# Fitting a nanobody to the helical face of an acylphosphatase

The surface this nanobody covered on Paenibacillus acylphosphatase was made of two helical stretches and the loops beside them. Hydrophobic side chains lay in the middle of the patch, with charged and polar ones around them.

The target sequence: MVRKQIVFSGRVQNVGFRLEIYTIAERMKLTGRVQNLNDGSVEVEVQGEEQRISFLVHCMKSLKRASVKKVTMSDLPLNESEKDFTIVK

The starting nanobody: QVQLQESGGGLVQAGGSLRLSCAASGSNFRILFFGWYRQAPGKEREQVAGIASDGFTYYADSVKGRFTISRDNDTVYLQMNSLKPEDTAVYYCAAYATDSSGYGLPRWYWGQGTQVTVSS

Structure prediction before any mutation:
Amino acid sequence: MVRKQIVFSGRVQNVGFRLEIYTIAERMKLTGRVQNLNDGSVEVEVQGEEQRISFLVHCMKSLKRASVKKVTMSDLPLNESEKDFTIVK
Amino acid sequence: QVQLQESGGGLVQAGGSLRLSCAASGSNFRILFFGWYRQAPGKEREQVAGIASDGFTYYADSVKGRFTISRDNDTVYLQMNSLKPEDTAVYYCAAYATDSSGYGLPRWYWGQGTQVTVSS
């Protein structure tokens, strides 16, 4: 069980990217949140099994609707009260 | 618009092997990734393996080193070696797929399930 901050940079806004992350995260029983940032990137805080988080990232890098140019990842403290995955407006 | 057809389930002795197959068919589809899930009686359905379109694979800890997922176009396989009685479950193929252009919103599709029974 780990928690990660992930930032996707490139052509990743207004292409359904947050919805895709949500859909995959729900199916893989990952918790967290996703939001657009003002610089045009998409930020994800995601918690769960580390290999499932890696799988999510690989799936997002493969989307034809988007163009992921950079992915950064950082460790975060666990949030033991987190129970779902949400899209932040 | 996508149908998944599983095969290869059955009864096998502990320590044995089985190979599951799942063929995707239909029109106007592009598979983003495949997964294998299983559900034993009285337990929650769990993902045991997944393969992304770039070839990246995921395995649950309980099967790592014993199971191998592979993909050939629109067919996904699960090679199950060193089977244990606790691997007894209904195994489901799943696919996350979009239209053939790749620009449509993807949807999840499920197979009907195939029974795997491992006797001691």
């Amino acid at each position: 069980m780990v928690r990660k901050q992930i930032v996707f940079s490139g052509r990743v806004q207004n292409v359904g990217f947050r919805l895709e992350i949500y859909t995959i995260a729900e199916r893989m029983k990952l918790t967290g949140r996703v939001q657009n940032l003002n610089d045009g990137s998409v930020e994800v805080e995601v918690q769960g099994e580390e290999q499932r988080i890696s799988f999510l990232v690989h799936c997002m890098k493969s989307l034809k609707r988007a163009s992921v140019k950079k992915v950064t990842m950082s460790d975060l403290p666990l949030n033991e009260s987190e129970k779902d995955f949400t899209i932040v407006k | 618009q996508v149908q998944l057809q599983e095969s290869g389930g059955g009864l096998v002795q502990a320590g044995g092997s089985l190979r599951l197959s799942c063929a995707a068919s239909g029109s106007n589809f592009r598979i983003l990734f495949f997964g294998w899930y299983r559900q034993a009686p009285g337990k929650e359905r769990e993902q045991v393996a997944g393969i992304a379109s770039d070839g990246f694979t995921y395995y649950a800890d309980s099967v790592k080193g014993r199971f191998t997922i592979s993909r050939d176009n629109d067919t996904v396989y699960l090679q199950m070696n060193s089977l244990k009685p606790e691997d007894t479950a209904v195994y489901y193929c799943a696919a996350y797929a979009t239209d053939s252009s790749g620009y449509g919103l993807p949807r999840w599709y499920w197979g009907q399930g195939t029974q795997v029974t491992v006797s001691s």

Residues are numbered sequentially along each chain, without an antibody numbering scheme. All structures and outcomes here were predicted by computer, and none was checked in an experiment.

At the start, the binder's CDR1 loop set F33 against target I24, F55 and C59. CDR2 followed the helix carrying target F55 and H58, while CDR3 reached target E20, R27, K64 and R65. Each trial made substitutions in the best design so far, called the template, and was compared with it.

## Around the target's F55 helix

In trial 1, Y58V/P106D probably left the binder holding the target less tightly. Binder Y58 had hydrogen-bonded to target E49 and R52 and lain against Q51 and F55, while binder P106 rested on target E20. Valine has far less reach than tyrosine, and aspartate may have been repelled by the glutamate, but the variant could not be placed reliably enough to tell.

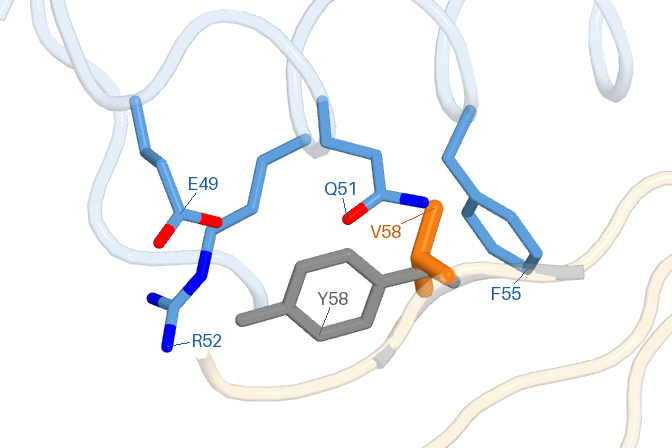
Y58V overlaid on the template's pose near target E49, Q51, R52 and F55, with the old side chain gray, the new one orange and target residues blue. Each close-up shows one of several predicted models, with close polar atoms joined by dashes; some don't hold up in repeat predictions, and the text doesn't count them.

The predicted outcome of F33V/Y58Q, trial 2, was a less stable complex. Both of the binder's original rings had leaned on target F55, so the smaller replacements plausibly left hydrophobic surface uncovered. No dependable binding geometry emerged.

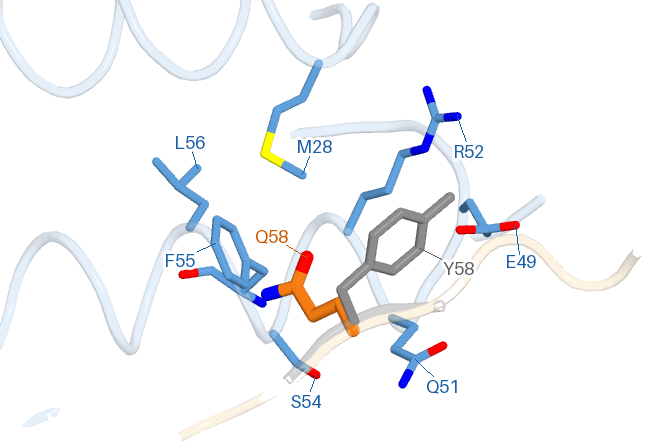
Y58Q overlaid on the template's pose, with target residues including E49, Q51, R52 and F55.

With L32R/Y59L included, the trial 3 binder was expected to track the template closely. Binder L32 had only grazed target L63. Arginine lay against it, formed a salt bridge with target E20, and hydrogen-bonded to S62 and the C59 backbone. Binder position 59 stayed marginal. The added contacts brought no net gain, perhaps because burying a charge is costly, and the starting design remained the template.

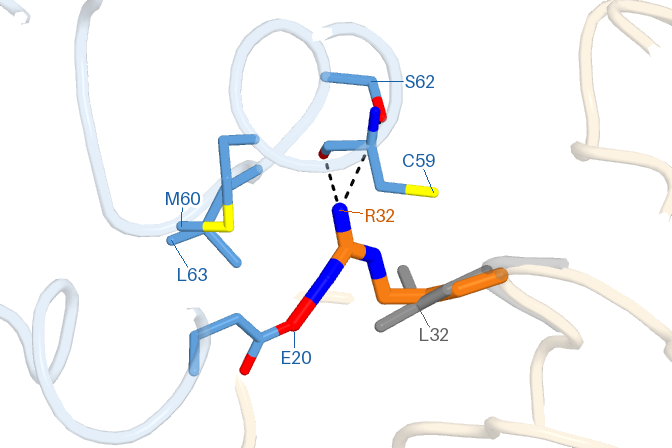
L32R among target E20, C59, S62 and L63.

Trial 4 altered the binder by T57Q/Y58M, and its modelled grip tightened. Methionine gave up the tyrosine's hydrogen bonds but stayed against target Q51, R52 and F55. Binder Q57 now brushed target Q51, which also gained a hydrogen bond with the backbone of binder Y59. A flexible hydrophobic side chain may have let this strand settle closer. Both substitutions entered the template.

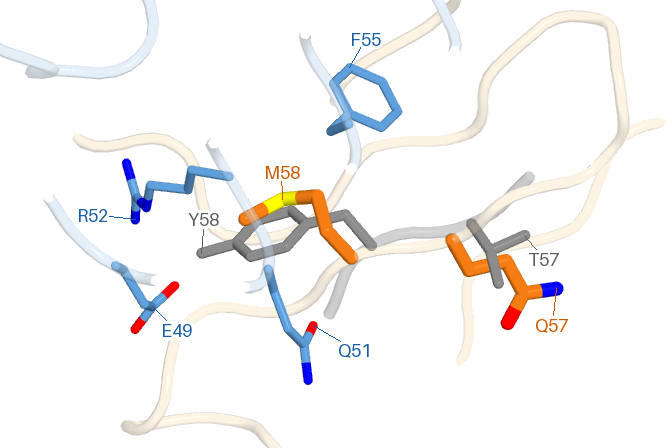
Y58M and T57Q beside target E49, Q51, R52 and F55.

Summed up briefly, the prediction for F56L/P106G in trial 5 was much worse. Binder F56 had covered target S54, F55 and H58, and the variant had no trustworthy placement. Leucine lacks that broad, flat face, and glycine could have made CDR3 floppier, so either might have been responsible.

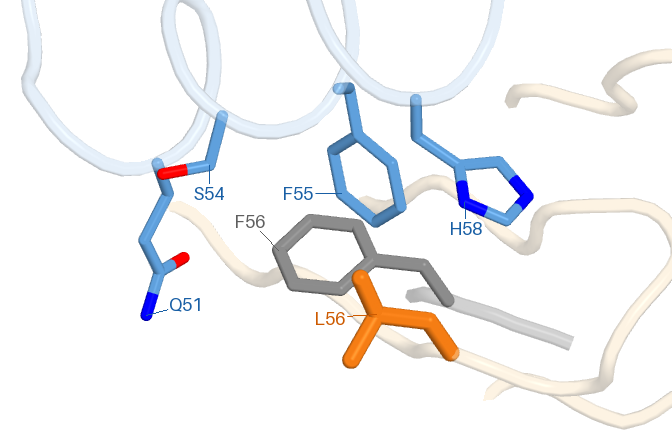
F56L next to target Q51, S54, F55 and H58.

## The target's S62 to R65 edge

When it came to G102S/Y103I, trial 6, computed binding got far worse. Binder Y103 had lain along target K64 and R65, with binder G102 just reaching them. The new contacts were uncertain, but an aromatic ring generally suits long, positively charged side chains better than isoleucine does.

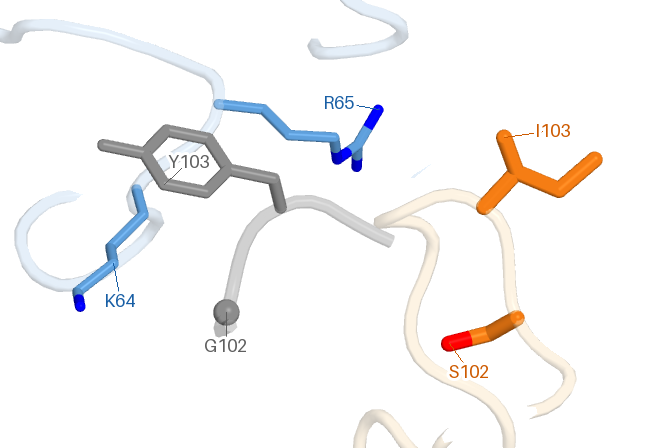
Y103I and G102S overlaid on the template's pose near target K64 and R65.

In trial 7, G102R/Y103M probably left the binder attached far less tightly, again without a reliable structure. Arginine brought positive charge toward an already positive loop. Both this trial and the previous one also removed the ring and the glycine's backbone freedom, so the cause could not be narrowed down.

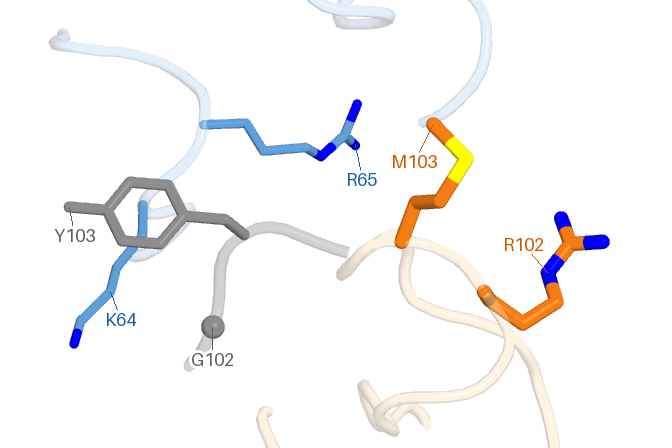
Y103M and G102R overlaid on the template's pose near target K64 and R65.

The modelled outcome of I51F/S53Y, trial 8, was a destabilized complex. Binder S53 had hydrogen-bonded to target S62, which tyrosine merely skimmed, and binder S101 lost its backbone hydrogen bond to target K64. Binder position 51 hardly met target F55 either way. The tyrosine may have been too long to keep serine's bond.

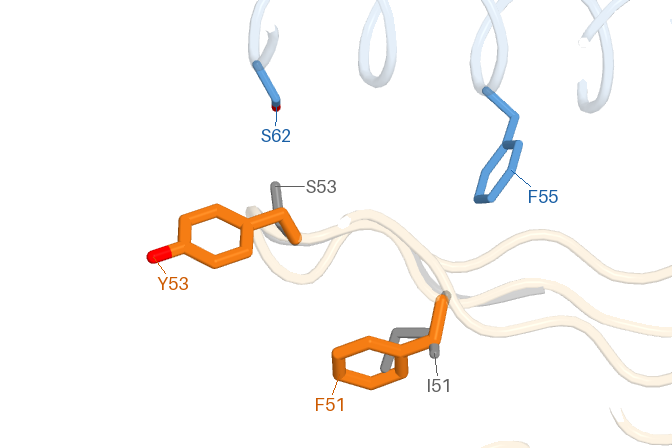
S53Y and I51F with target F55 and S62.

With R30N/T98P included, the trial 9 binder was predicted to outbind the template by a wide margin. Binder R30 had held a positive charge near target K64, whereas neutral asparagine rested against that lysine. Proline settled on target L63, where threonine had made no lasting contact.

Elsewhere, binder L32 closed onto target S62 and L63, and binder M58 reached target M28. The salt bridge from binder E44 to target K29 disappeared, as did the hold of binder S101 and Y103 on target K64. Reduced repulsion and better hydrophobic coverage plausibly outweighed those losses, and this variant became the template.

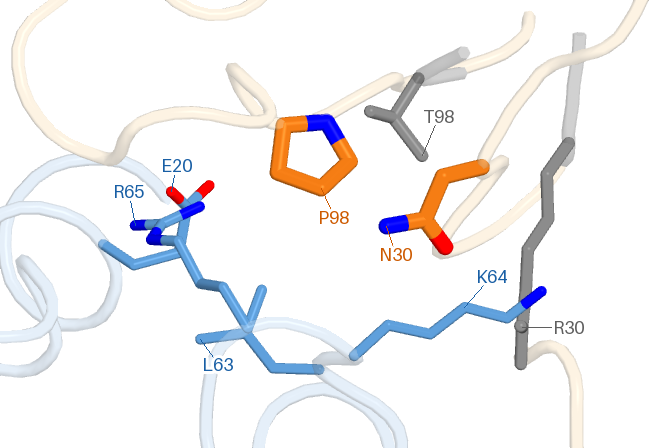
T98P and R30N near target E20, L63, K64 and R65, with the old binder overlaid on the new pose.

## Across both helices and target L63

Trial 10 altered the binder by M58A/P98V, and its predicted grip loosened sharply. Alanine could hardly span target M28, Q51, R52 and F55 as methionine had, and valine lacked the backbone constraint of the proline on target L63. Both explanations were tentative, since no convincing arrangement was found.

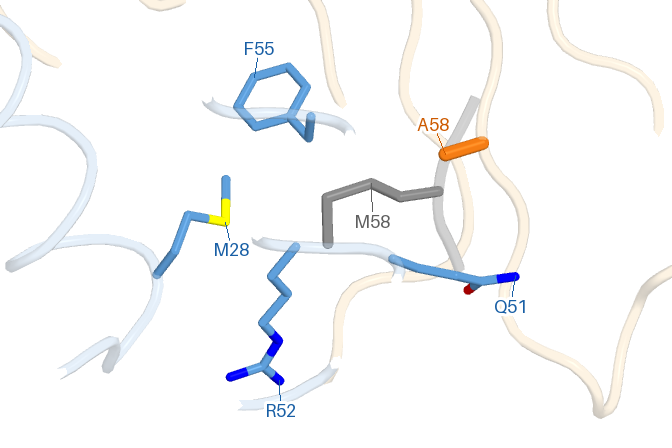
M58A facing target M28, Q51, R52 and F55.

In short, the forecast for P98N/G102E, trial 11, was much worse. Asparagine lost proline's seat on target L63 and only brushed E20 and R65. Glutamate lost glycine's faint contacts with target V15, G16, L19 and R65. Binder L32 also eased off target S62, and a backbone hydrogen bond between binder D99 and target R65 broke, suggesting that CDR3 had shifted.

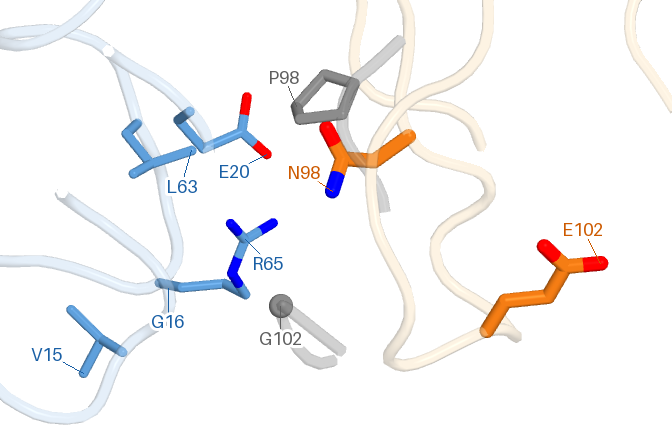
P98N and G102E with target V15, G16, E20, L63 and R65.

As for S53D/F56Y, trial 12, modelled binding got far worse. Binder S53 had bonded to target S62, and binder F56 had covered the adjoining helix. The variant's position was unresolved, leaving both the new charge and the new ring hydroxyl as possible causes.

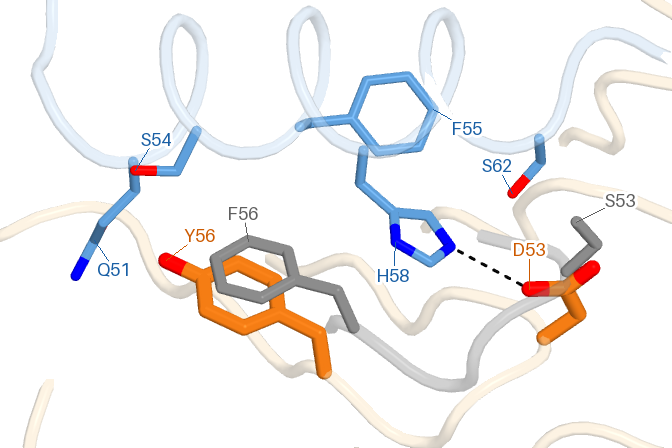
F56Y and S53D along target S54, F55, H58 and S62.

In trial 13, S100R/P106L probably left the binder holding on much more weakly. Leucine traded proline's contact with target T23 for E20 and L63, adding a backbone hydrogen bond to E20, while arginine found no steady partner. Binder P98 came off target L63, and the backbone bond to target R65 passed from binder D99 to G104. The new contacts seem to have displaced a better arrangement.

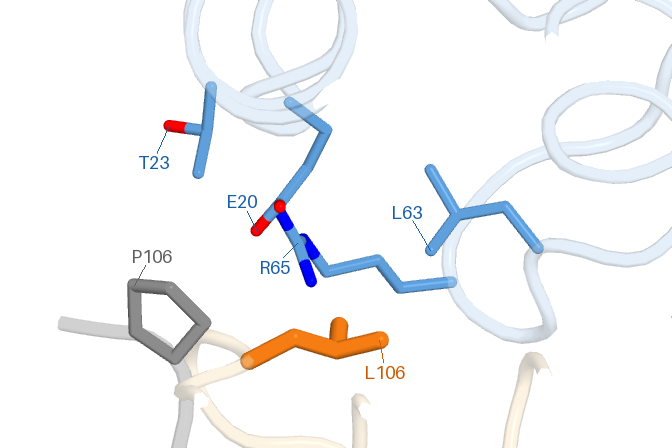
P106L amid target E20, T23, L63 and R65.

The computed outcome of N30W/W108I, trial 14, was a more stable complex. Where asparagine had rested only on target K64, tryptophan spread across S62, L63 and K64. Isoleucine kept position 108 against target R27, which gained packing from binder Y96 and lost it from binder Y37. The broad ring at binder position 30 offered a likely explanation, though it was never tried alone. Both substitutions joined the template.

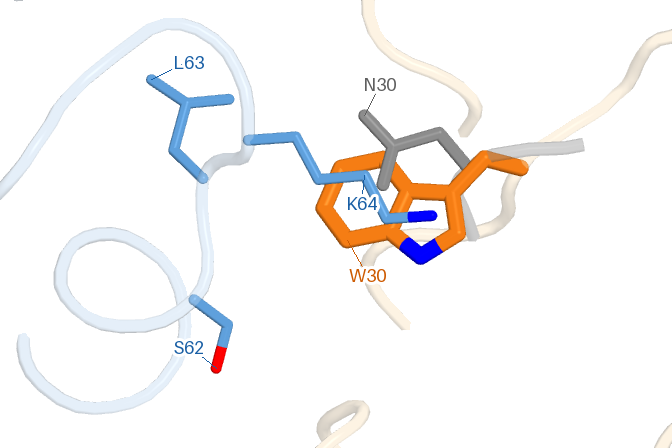
N30W beside target S62, L63 and K64.

## Around target E20, F55 and H58

With F33V/Y96P included, the trial 15 binder was expected to fall far short of the template. Binder F33 had covered target I24, M28, F55 and C59. Binder Y96 had hydrogen-bonded to target E20 and lain along T23, I24 and R27. Removing both rings probably hollowed out the interface, and no credible complex remained.

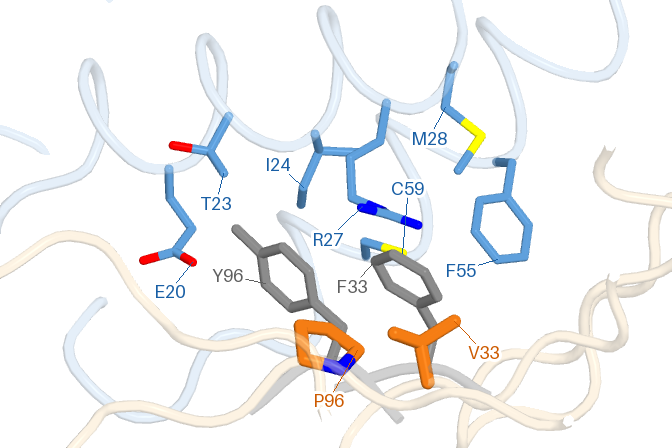
Y96P and F33V overlaid on the template's pose near target E20, I24, M28, F55 and C59.

Trial 16 altered the binder by F56Y/Q57T, and its predicted grip stayed about as it was, so the template was kept. Tyrosine covered target S54, F55 and H58 just as phenylalanine had, and binder position 57 still only grazed target Q51. In hindsight, this pointed toward S53D as the problem in trial 12 and Y58M as the benefit in trial 4, although the templates differed.

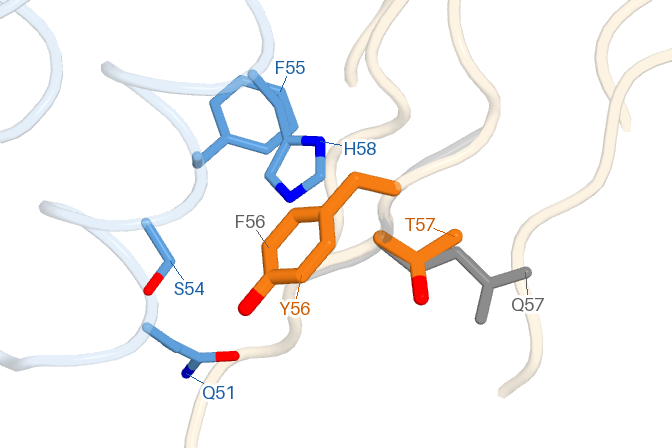
F56Y and Q57T alongside target Q51, S54, F55 and H58.

Put briefly, the prediction for D54E/Y59N in trial 17 was much worse. Binder D54 had both leaned on and hydrogen-bonded to target H58. The longer glutamate bonded to target H58 and S62, but binder S53 lost its own bond to that serine, and binder N59 lacked the backbone bond to target Q51. Binder L32 and M58 drew back from target L63 and M28, respectively. New framework contacts, including binder E44's restored salt bridge to target K29, suggested that the nanobody had tilted.

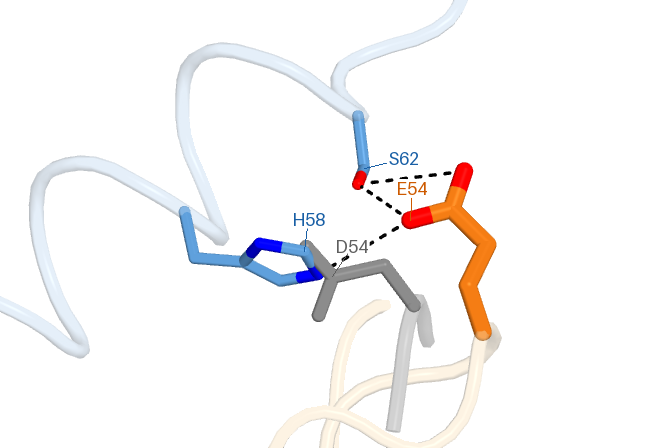
D54E near target H58 and S62.

When it came to D54S/Y96F, trial 18, expected binding got far worse. Phenylalanine kept the ring but lacked the hydroxyl for bonding to target E20, while serine may have been too short to engage target H58. Without a dependable structure, either loss was a plausible cause.

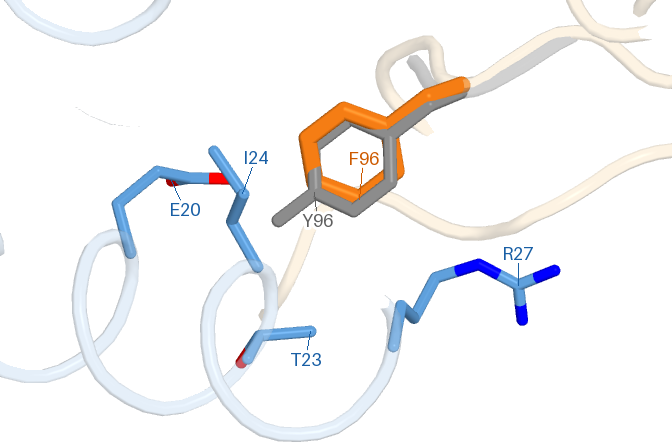
Y96F overlaid on the template's pose near target E20, T23, I24 and R27.

In trial 19, D54H/S100E probably left the binder far less tightly bound, with its placement in doubt. Histidine replaced the small acidic partner of target H58 with a bulkier ring. Binder S100 had scarcely reached target R65, which made D54H the likelier cause, though the two were not separated.

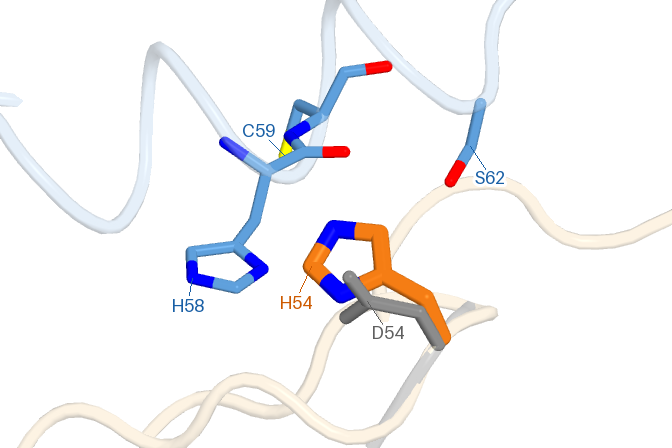
D54H overlaid on the template's pose near target H58, C59 and S62.

## The whole interface

The best design came from trial 14 and carried R30W/T57Q/Y58M/T98P/W108I relative to the start. Its interface was modelled with confidence, and its predicted binding was far better than the starting design's.

Its sequence: QVQLQESGGGLVQAGGSLRLSCAASGSNFWILFFGWYRQAPGKEREQVAGIASDGFQMYADSVKGRFTISRDNDTVYLQMNSLKPEDTAVYYCAAYAPDSSGYGLPRIYWGQGTQVTVSS

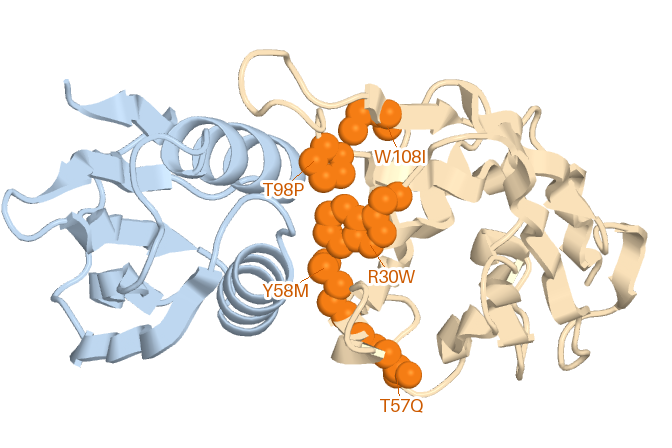
The final complex, with the target pale blue, the binder pale orange and side chains that differ from the start shown as orange spheres.

The predictions favored a binder that covered the hydrophobic middle of the site: F33 over target I24, M28, F55 and C59, a flexible methionine at binder position 58, and phenylalanine or tyrosine at 56. Along target S62 to K64, they favored uncharged packing from binder W30, L32 and P98. The preferred polar links ran from binder S53 to target S62, binder D54 to target H58 and binder Y96 to target E20, supported by backbone bonds to target Q51 and R65.

Because substitutions came in pairs, the warnings were inferences too. The predictions argued against positive charge beside target K64, small side chains at binder positions 33 and 58, disturbing the polar groups at 53, 54 and 96, and replacing CDR3's prolines or its G102 and Y103 pair. They gave no reward for new contacts that came at the expense of this central fit.